# Minibinder mutations against a Bacteroidota GAF domain-containing protein

The target is a GAF domain-containing protein from Bacteroidota.

Target sequence: MTFEELRQKVIDILKHSNVLKDDKLLQICHLLRDNIDYYDWVGFYFRNGDKEELILGPYAGEPTDHTVIPFGKGICGQVAVSNKNFVVPDVMAQDNYIACSMTVKSEIVVPLFVNDENIGQIDIDSEVLDAFTDLDERFLEDVNSLIAKFLF

Starting binder: NERLEALLQMSAPEIQREVQEAAEEDPNPDFQDLVRLIKRSAGRVQELREALARAGGGDRETLRAMIARHAAALTELLREYVEWEEARAQ

The two are predicted to dock like this:
Amino acid sequence: MTFEELRQKVIDILKHSNVLKDDKLLQICHLLRDNIDYYDWVGFYFRNGDKEELILGPYAGEPTDHTVIPFGKGICGQVAVSNKNFVVPDVMAQDNYIACSMTVKSEIVVPLFVNDENIGQIDIDSEVLDAFTDLDERFLEDVNSLIAKFLF
Amino acid sequence: NERLEALLQMSAPEIQREVQEAAEEDPNPDFQDLVRLIKRSAGRVQELREALARAGGGDRETLRAMIARHAAALTELLREYVEWEEARAQ
């Protein structure tokens, strides 16, 4: 399934009536994980109110112990501070890496902006080294843009 | 497509210079973003090809897979770039 086809399926999920926001996000996590073979874990983290930390939201994949991530800590915590995409070709080469699984080799984190405010992020783990290209990055920015438009 | 094949035969610095010169004449934000992605993608492919040239043994298969993935992404971005060129010519 192409990124263009997946983009349309994300829109269809977001437009559904009488479905809770978190259930739509969960459906998006499953859609991406089930249709992109190198997306081994797909999840969202959201800022915890006024606290400088991220809270794990909906996700698809193996359970994780990293349900609260302080700003600045790990790949996700760095994105919460930098407000920039972070594409990590090799997680073992990162000094500030919080391992979710021993089999994860690469990761991409894309911040979710609502009204120019970084309120959260989409986080993708892959068991493939250097799995993510510029096409993945653009696709995930697009997914977050759609989420912001329809849900926030 | 002859234009796409010509671009694919260029080195990463040649691609980067070509698309940057086009971006200086077209202020459209979507085109600007496409050019940034092409320049970064071309650089990544070049880095991986240089790594392959230095690599031995088992690392070569992994590097070839990485190169194939990033080169395919660059090809798609360059195809979009050619579509922009064609649209402007109309």

Nothing here is measured: all structures and binding effects are computed predictions.

## Around the target's Leu129 and Arg138

The first variant makes the mutations Glu5Phe and Thr62Ser in the starting binder. Glu5, in helix 1, has no lasting target contact, and Thr62, in helix 4, only grazes the target's Leu129. Looking at this pair, the predicted binding verdict is favorable, and the variant becomes the current lead. Neither new residue keeps contact with the target, so the contacts do not explain the gain.

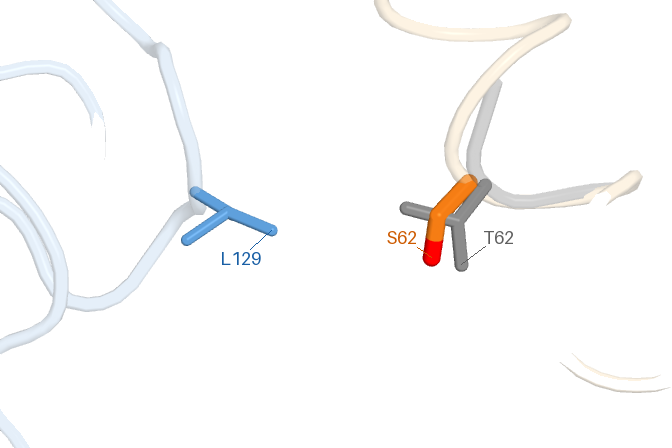
Thr62Ser beside the target's Leu129, with the old side chain in gray, the new one in orange and the target residue in blue. In every panel, a dashed line is a polar contact in that particular model; the discussion ignores those that don't recur across predictions.

Arg69Tyr and Glu80Met both change binder helix 4. Arg69 hydrogen-bonds to the backbone of target Leu129 and rests against target Thr133, while Glu80 forms a salt bridge with target Arg138. The pair is likely a large setback for predicted binding, and the lead stands. No reliable bound arrangement emerges, perhaps because both charged side chains give way to neutral ones that cannot reproduce their polar contacts.

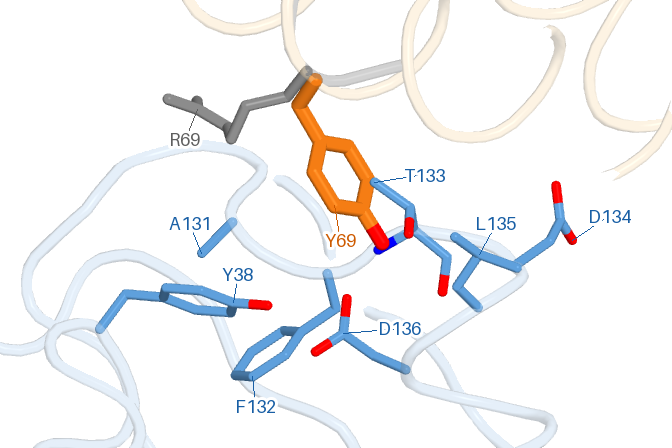
Arg69Tyr, overlaid on the earlier design's pose, near target residues including Ala131, Phe132 and Thr133.

Leu37Lys comes with Arg69Pro. The binder's Leu37, in helix 3, lies against target Asp134 and Arg138, and Arg69 holds the target's backbone at Leu129. The computed verdict on these mutations is sharply reduced binding, so neither is kept. The binder's placement becomes uncertain. Proline may distort helix 4 and lysine may repel target Arg138, but their effects cannot be separated.

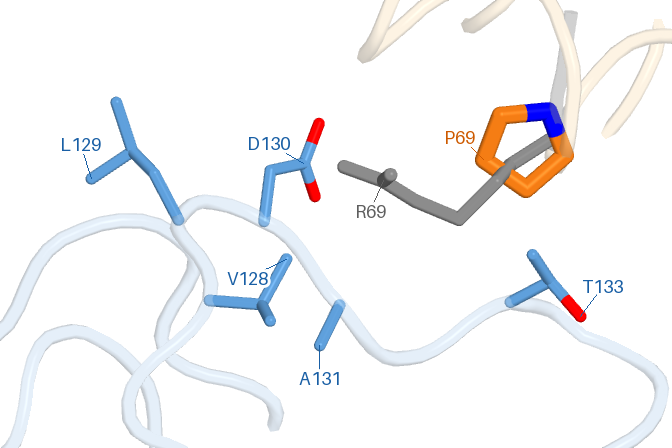
Arg69Pro, superposed on the earlier pose, with target residues including Leu129, Asp130 and Thr133.

## The target's Thr133 to Arg138 stretch

The next variant combines Ile15Leu with Glu76Arg. Ile15, in binder helix 2, makes no persistent target contact, while Glu76, in helix 4, leans on target Leu135. Looking at the two together, the predicted verdict is unfavorable, and both are dropped. Arg76 still touches Leu135 and Leu15 stays off the target, so the contacts offer no clear cause. Reversing a charge near the target helix that carries Arg138 may contribute.

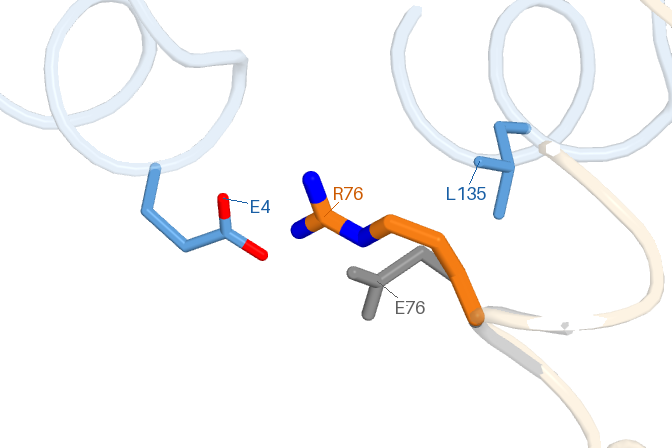
Glu76Arg with the target's Glu4 and Leu135.

Leu37Ile alone reshapes the binder side chain that meets target Asp134 and Arg138. It is likely a setback for computed binding, and leucine stays. Ile37 keeps the same partners, binder Arg36 gains a salt bridge to target Glu141, and binder Ser41 comes against target Asp134. These added contacts do not account for the loss. Isoleucine branches closer to the backbone and may suit this helical position less well.

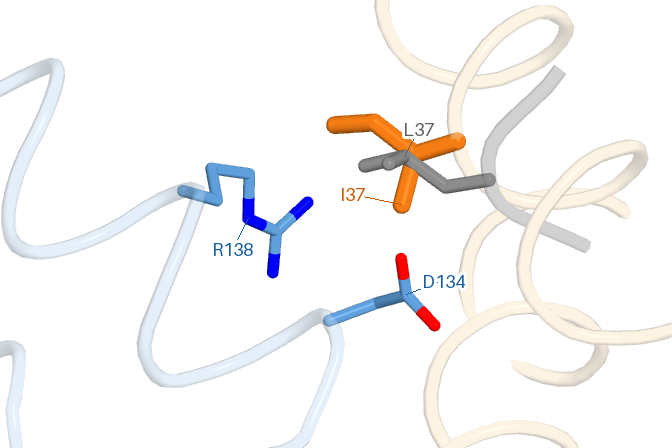
Leu37Ile with the target's Asp134 and Arg138.

His70Thr and Ala73Asn sit about a turn apart in binder helix 4. His70 hydrogen-bonds to target Asp130 and touches target Thr133, while Ala73 fits against the target's Thr133 and Leu135. The predicted verdict on the pair is much weaker binding, leaving the lead unchanged. The variant has no convincing fit on the target. Threonine may be too short to reach Asp130, and asparagine may be too large and polar for alanine's space.

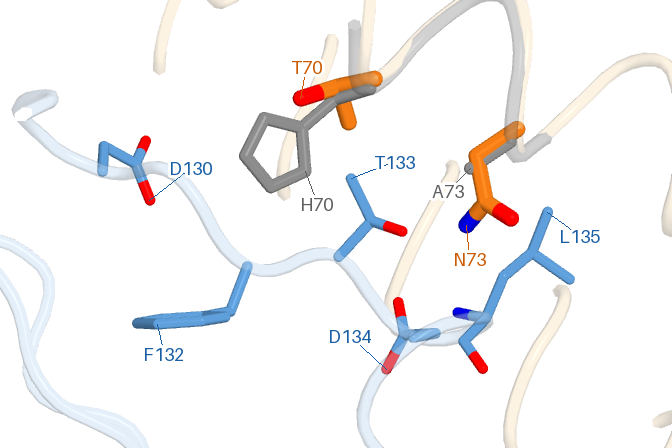
His70Thr and Ala73Asn, placed on the earlier pose, near target residues including Asp130, Thr133 and Leu135.

## Binder helix 2, outside the contact surface

Glu24Gly removes a binder side chain that has no stable partner on the target. Looking at this mutation, the modelled binding verdict is roughly neutral, and it is not adopted. Gly24 also stays clear of the target, which probably explains why so little changes.

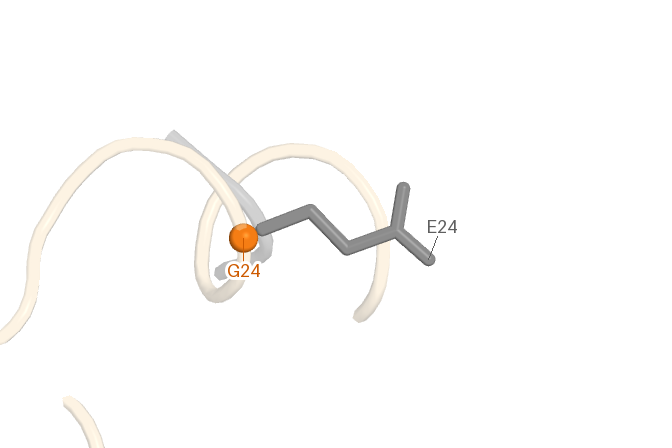
Glu24Gly, with no target residue near enough to show.

Ala22Gly trims another helix 2 residue that does not engage the target. It is likely a wash for predicted binding, and the lead keeps its alanine. Gly22 gains no contact, and the flexibility that glycine usually adds to a helix seems tolerated here.

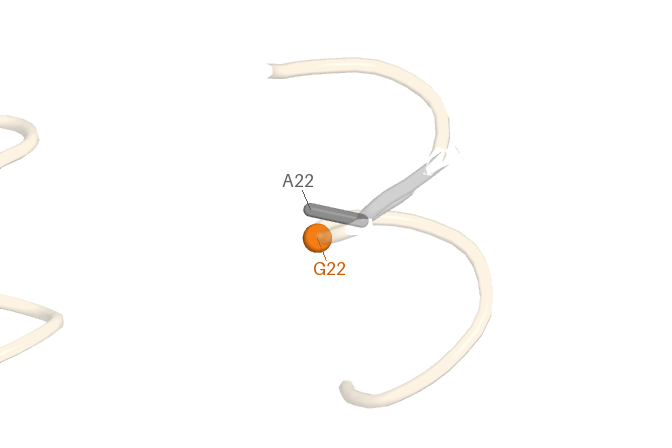
Ala22Gly, with no target residue within drawing range.

## The target's Asp130 loop and neighboring helix

Arg69Asp, on its own, replaces the binder arginine that bonds to the backbone of target Leu129 and touches target Thr133. The computed verdict on Arg69Asp is greatly reduced binding, so arginine is retained. The complex can no longer be placed with confidence. Aspartate cannot donate the same hydrogen bond and may repel target Asp130. Since the tyrosine and proline variants also fare badly, losing arginine itself is a plausible shared cause.

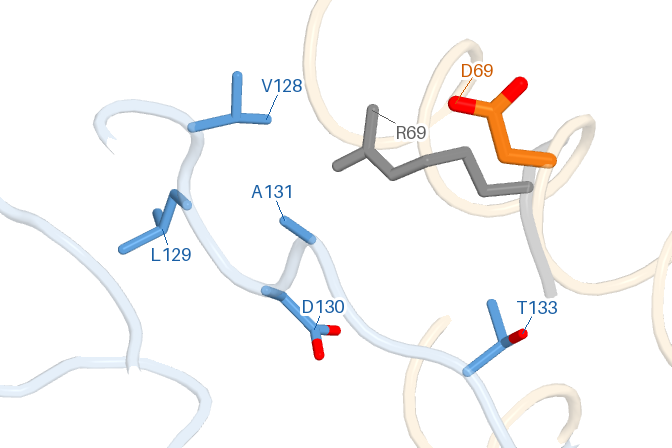
Arg69Asp, overlaid on the earlier pose, with target residues including Leu129, Asp130 and Thr133.

Arg40Leu is paired with Leu77Phe. From binder helix 3, Arg40 forms salt bridges with target Asp134 and Glu137, and from helix 4, Leu77 presses against target Leu135. Looking at this combination, the predicted verdict is strongly unfavorable, and it is set aside. No dependable binding mode appears. Leucine cannot pair with the acidic residues, and phenylalanine may crowd Leu135; either could be responsible.

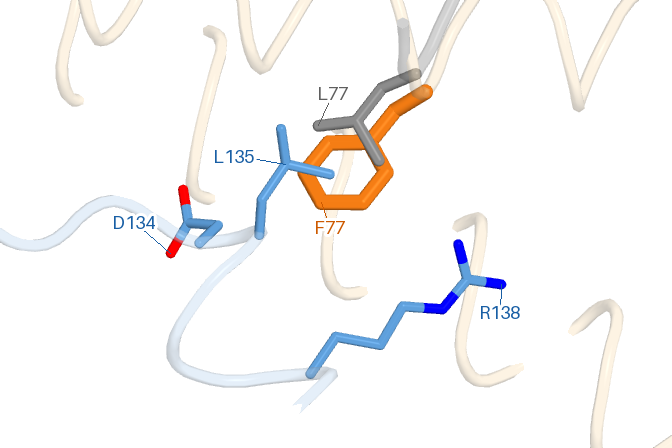
Leu77Phe with the target's Asp134, Leu135 and Arg138.

Met66Gln and His70Arg alter adjacent turns of binder helix 4. Met66 lies against target Leu129 and Asp130, and His70 hydrogen-bonds to that aspartate and touches target Thr133. The pair is likely a setback for modelled binding and is not carried forward. Gln66 keeps Asp130 but loses Leu129. Arg70 forms a salt bridge with Asp130, bonds to the backbone of target Phe132 and still meets Thr133. These polar gains may not repay the lost methionine packing or the cost of fitting a longer residue at position 70.

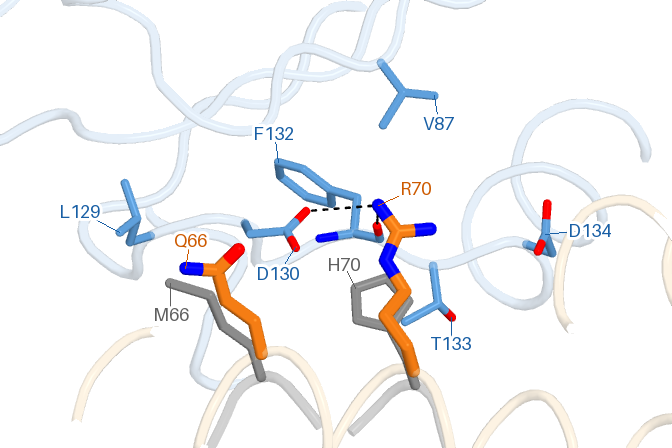
Met66Gln and His70Arg among target residues including Leu129, Asp130, Phe132 and Thr133.

Another variant joins Arg44Tyr to Arg69Tyr. Arg44, in binder helix 3, forms a salt bridge with target Asp130, and binder Arg69 engages the same loop at Leu129 and Thr133. The predicted verdict on these tyrosines is far weaker binding, and the lead holds. How this variant would sit on the target is unclear. Losing Arg69 may be enough to explain the result, leaving the importance of Arg44 unresolved.

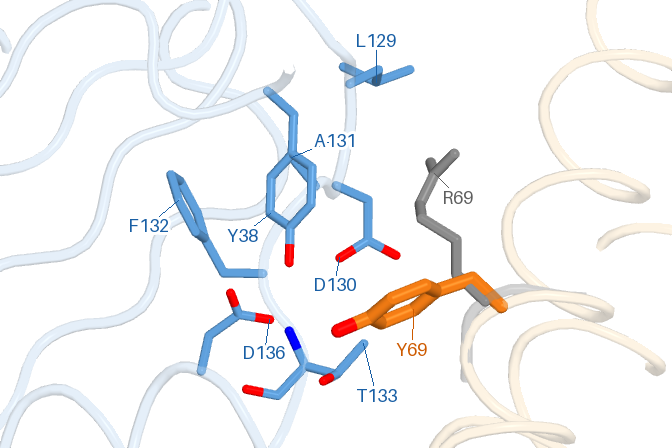
Arg69Tyr, superposed on the earlier pose, near target residues including Leu129, Asp130 and Thr133.

## The binder's periphery at helix 2

Pro13Glu is tried together with Ala22Gly. Neither original residue is in sustained contact with the target. Looking at this pair, the computed binding verdict is favorable, and both join Glu5Phe and Thr62Ser in the current lead. The new residues also stay off the target, so contacts give no explanation. Because Ala22Gly alone changes little, Pro13Glu or the combination probably matters, perhaps through the conformation of helix 2.

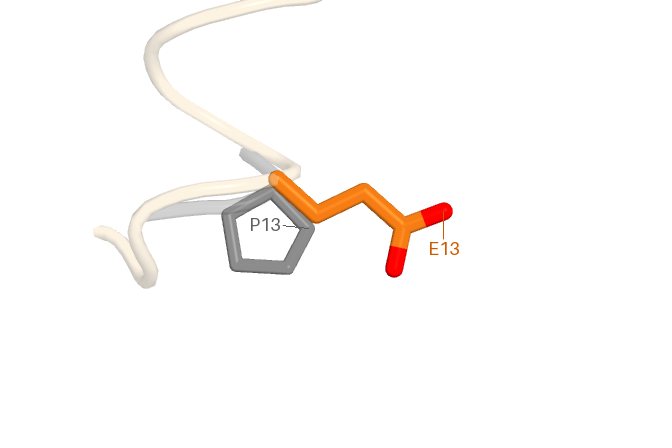
Pro13Glu, with no target residue close enough to appear.

## Binder helices 3 and 4 at the interface

Met66Arg alone replaces the binder methionine that rests on target Leu129 and Asp130. It is likely a large improvement in predicted binding, and this variant becomes the current lead. Arg66 gives up Leu129 but stays against Asp130 and adds a salt bridge to it. A long, positively charged side chain apparently suits this acidic spot, offering a charge pairing that neither methionine nor glutamine can.

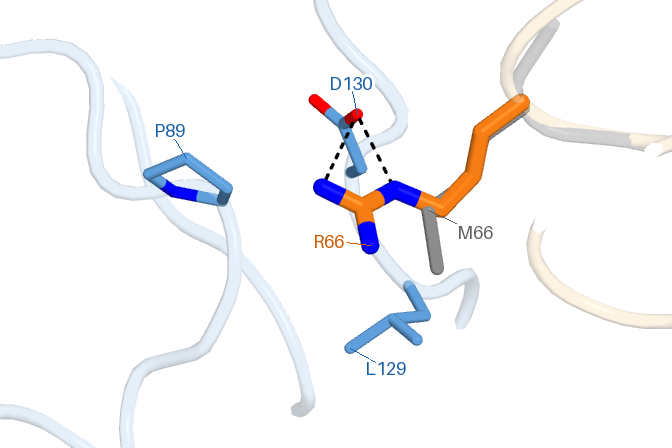
Met66Arg with the target's Pro89, Leu129 and Asp130.

Arg40Tyr and Leu77Asn change the binder's salt bridges to target Asp134 and Glu137 and its nonpolar contact with target Leu135. The modelled verdict on this pair is severely reduced binding, so both are discarded. No trustworthy complex results. As with Arg40Leu and Leu77Phe, the cause could be the missing positive charge, a poorer match to Leu135, or both.

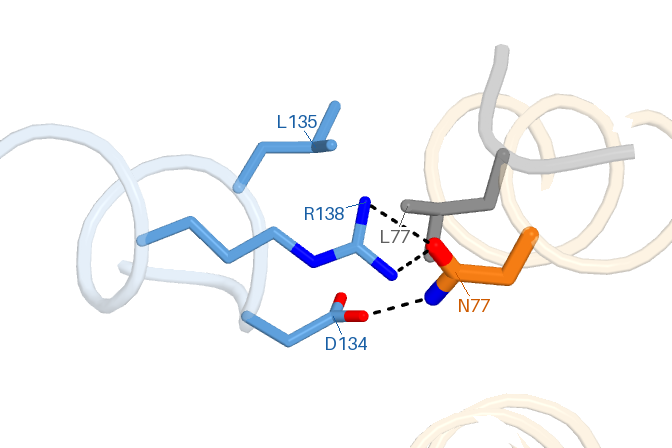
Leu77Asn with the target's Asp134, Leu135 and Arg138.

Leu37Phe accompanies Arg66Phe. In the current lead, Leu37 touches target Arg138 and Arg66 pairs with target Asp130. Looking at these phenylalanines, the predicted verdict is very unfavorable, and neither is kept. The binder has no well-supported position on the target. Losing the Asp130 salt bridge probably contributes, and a bulky ring at position 37 may also fit poorly.

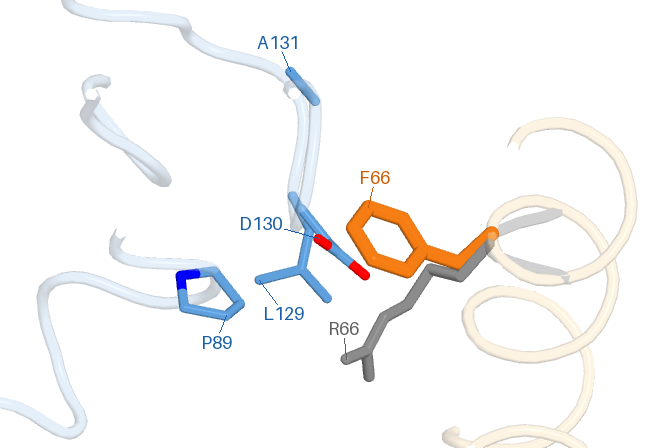
Arg66Phe, placed on the earlier pose, with the target's Pro89, Leu129, Asp130 and Ala131.

## The interface as a whole

The best design carries Glu5Phe, Pro13Glu, Ala22Gly, Thr62Ser and Met66Arg. It is predicted to bind far better than the starting binder, and its interface is modelled with confidence.

Final binder: NERLFALLQMSAEEIQREVQEGAEEDPNPDFQDLVRLIKRSAGRVQELREALARAGGGDRESLRARIARHAAALTELLREYVEWEEARAQ

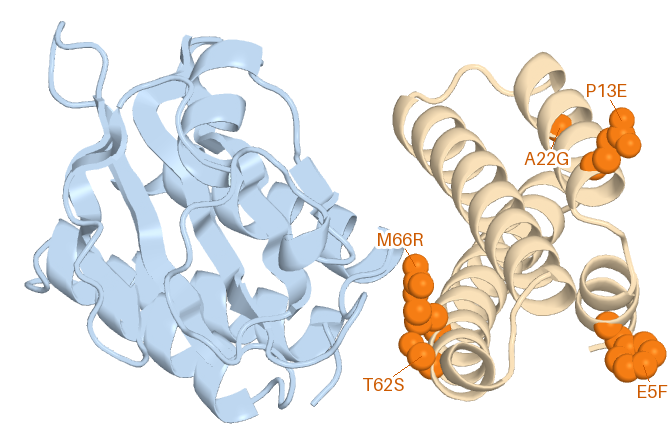
The final complex, with the target in pale blue, the binder in pale orange and the side chains that differ from the start as orange spheres.

The predictions favor a binder that surrounds the target's Asp130 loop with positive charge and hydrogen-bond donors. Binder Arg66 forms a salt bridge with Asp130, His70 hydrogen-bonds to it, and Arg69 holds the target backbone at Leu129 and Asp130. Single mutations support arginine at both 66 and 69. Binder Arg44, by contrast, is no longer among the final contacts.

Along the adjoining target helix, the favored design matches charges: binder Arg40 with target Asp134 and Glu137, and binder Glu80 with target Arg138. The binder's small Ala73, nonpolar Leu77 and Glu76 cover target Leu135. Evidence for these positions, and for His70, comes only from paired mutations. At binder position 37, beside target Arg138, leucine is preferred even over isoleucine.

The predictions argue against trading the arginines at 40, 66 and 69 for neutral or acidic residues, and they suggest caution with added bulk or polarity around target Leu135. Extra contacts alone do not ensure better predicted binding, and mutations outside the interface can help for reasons the contacts do not reveal.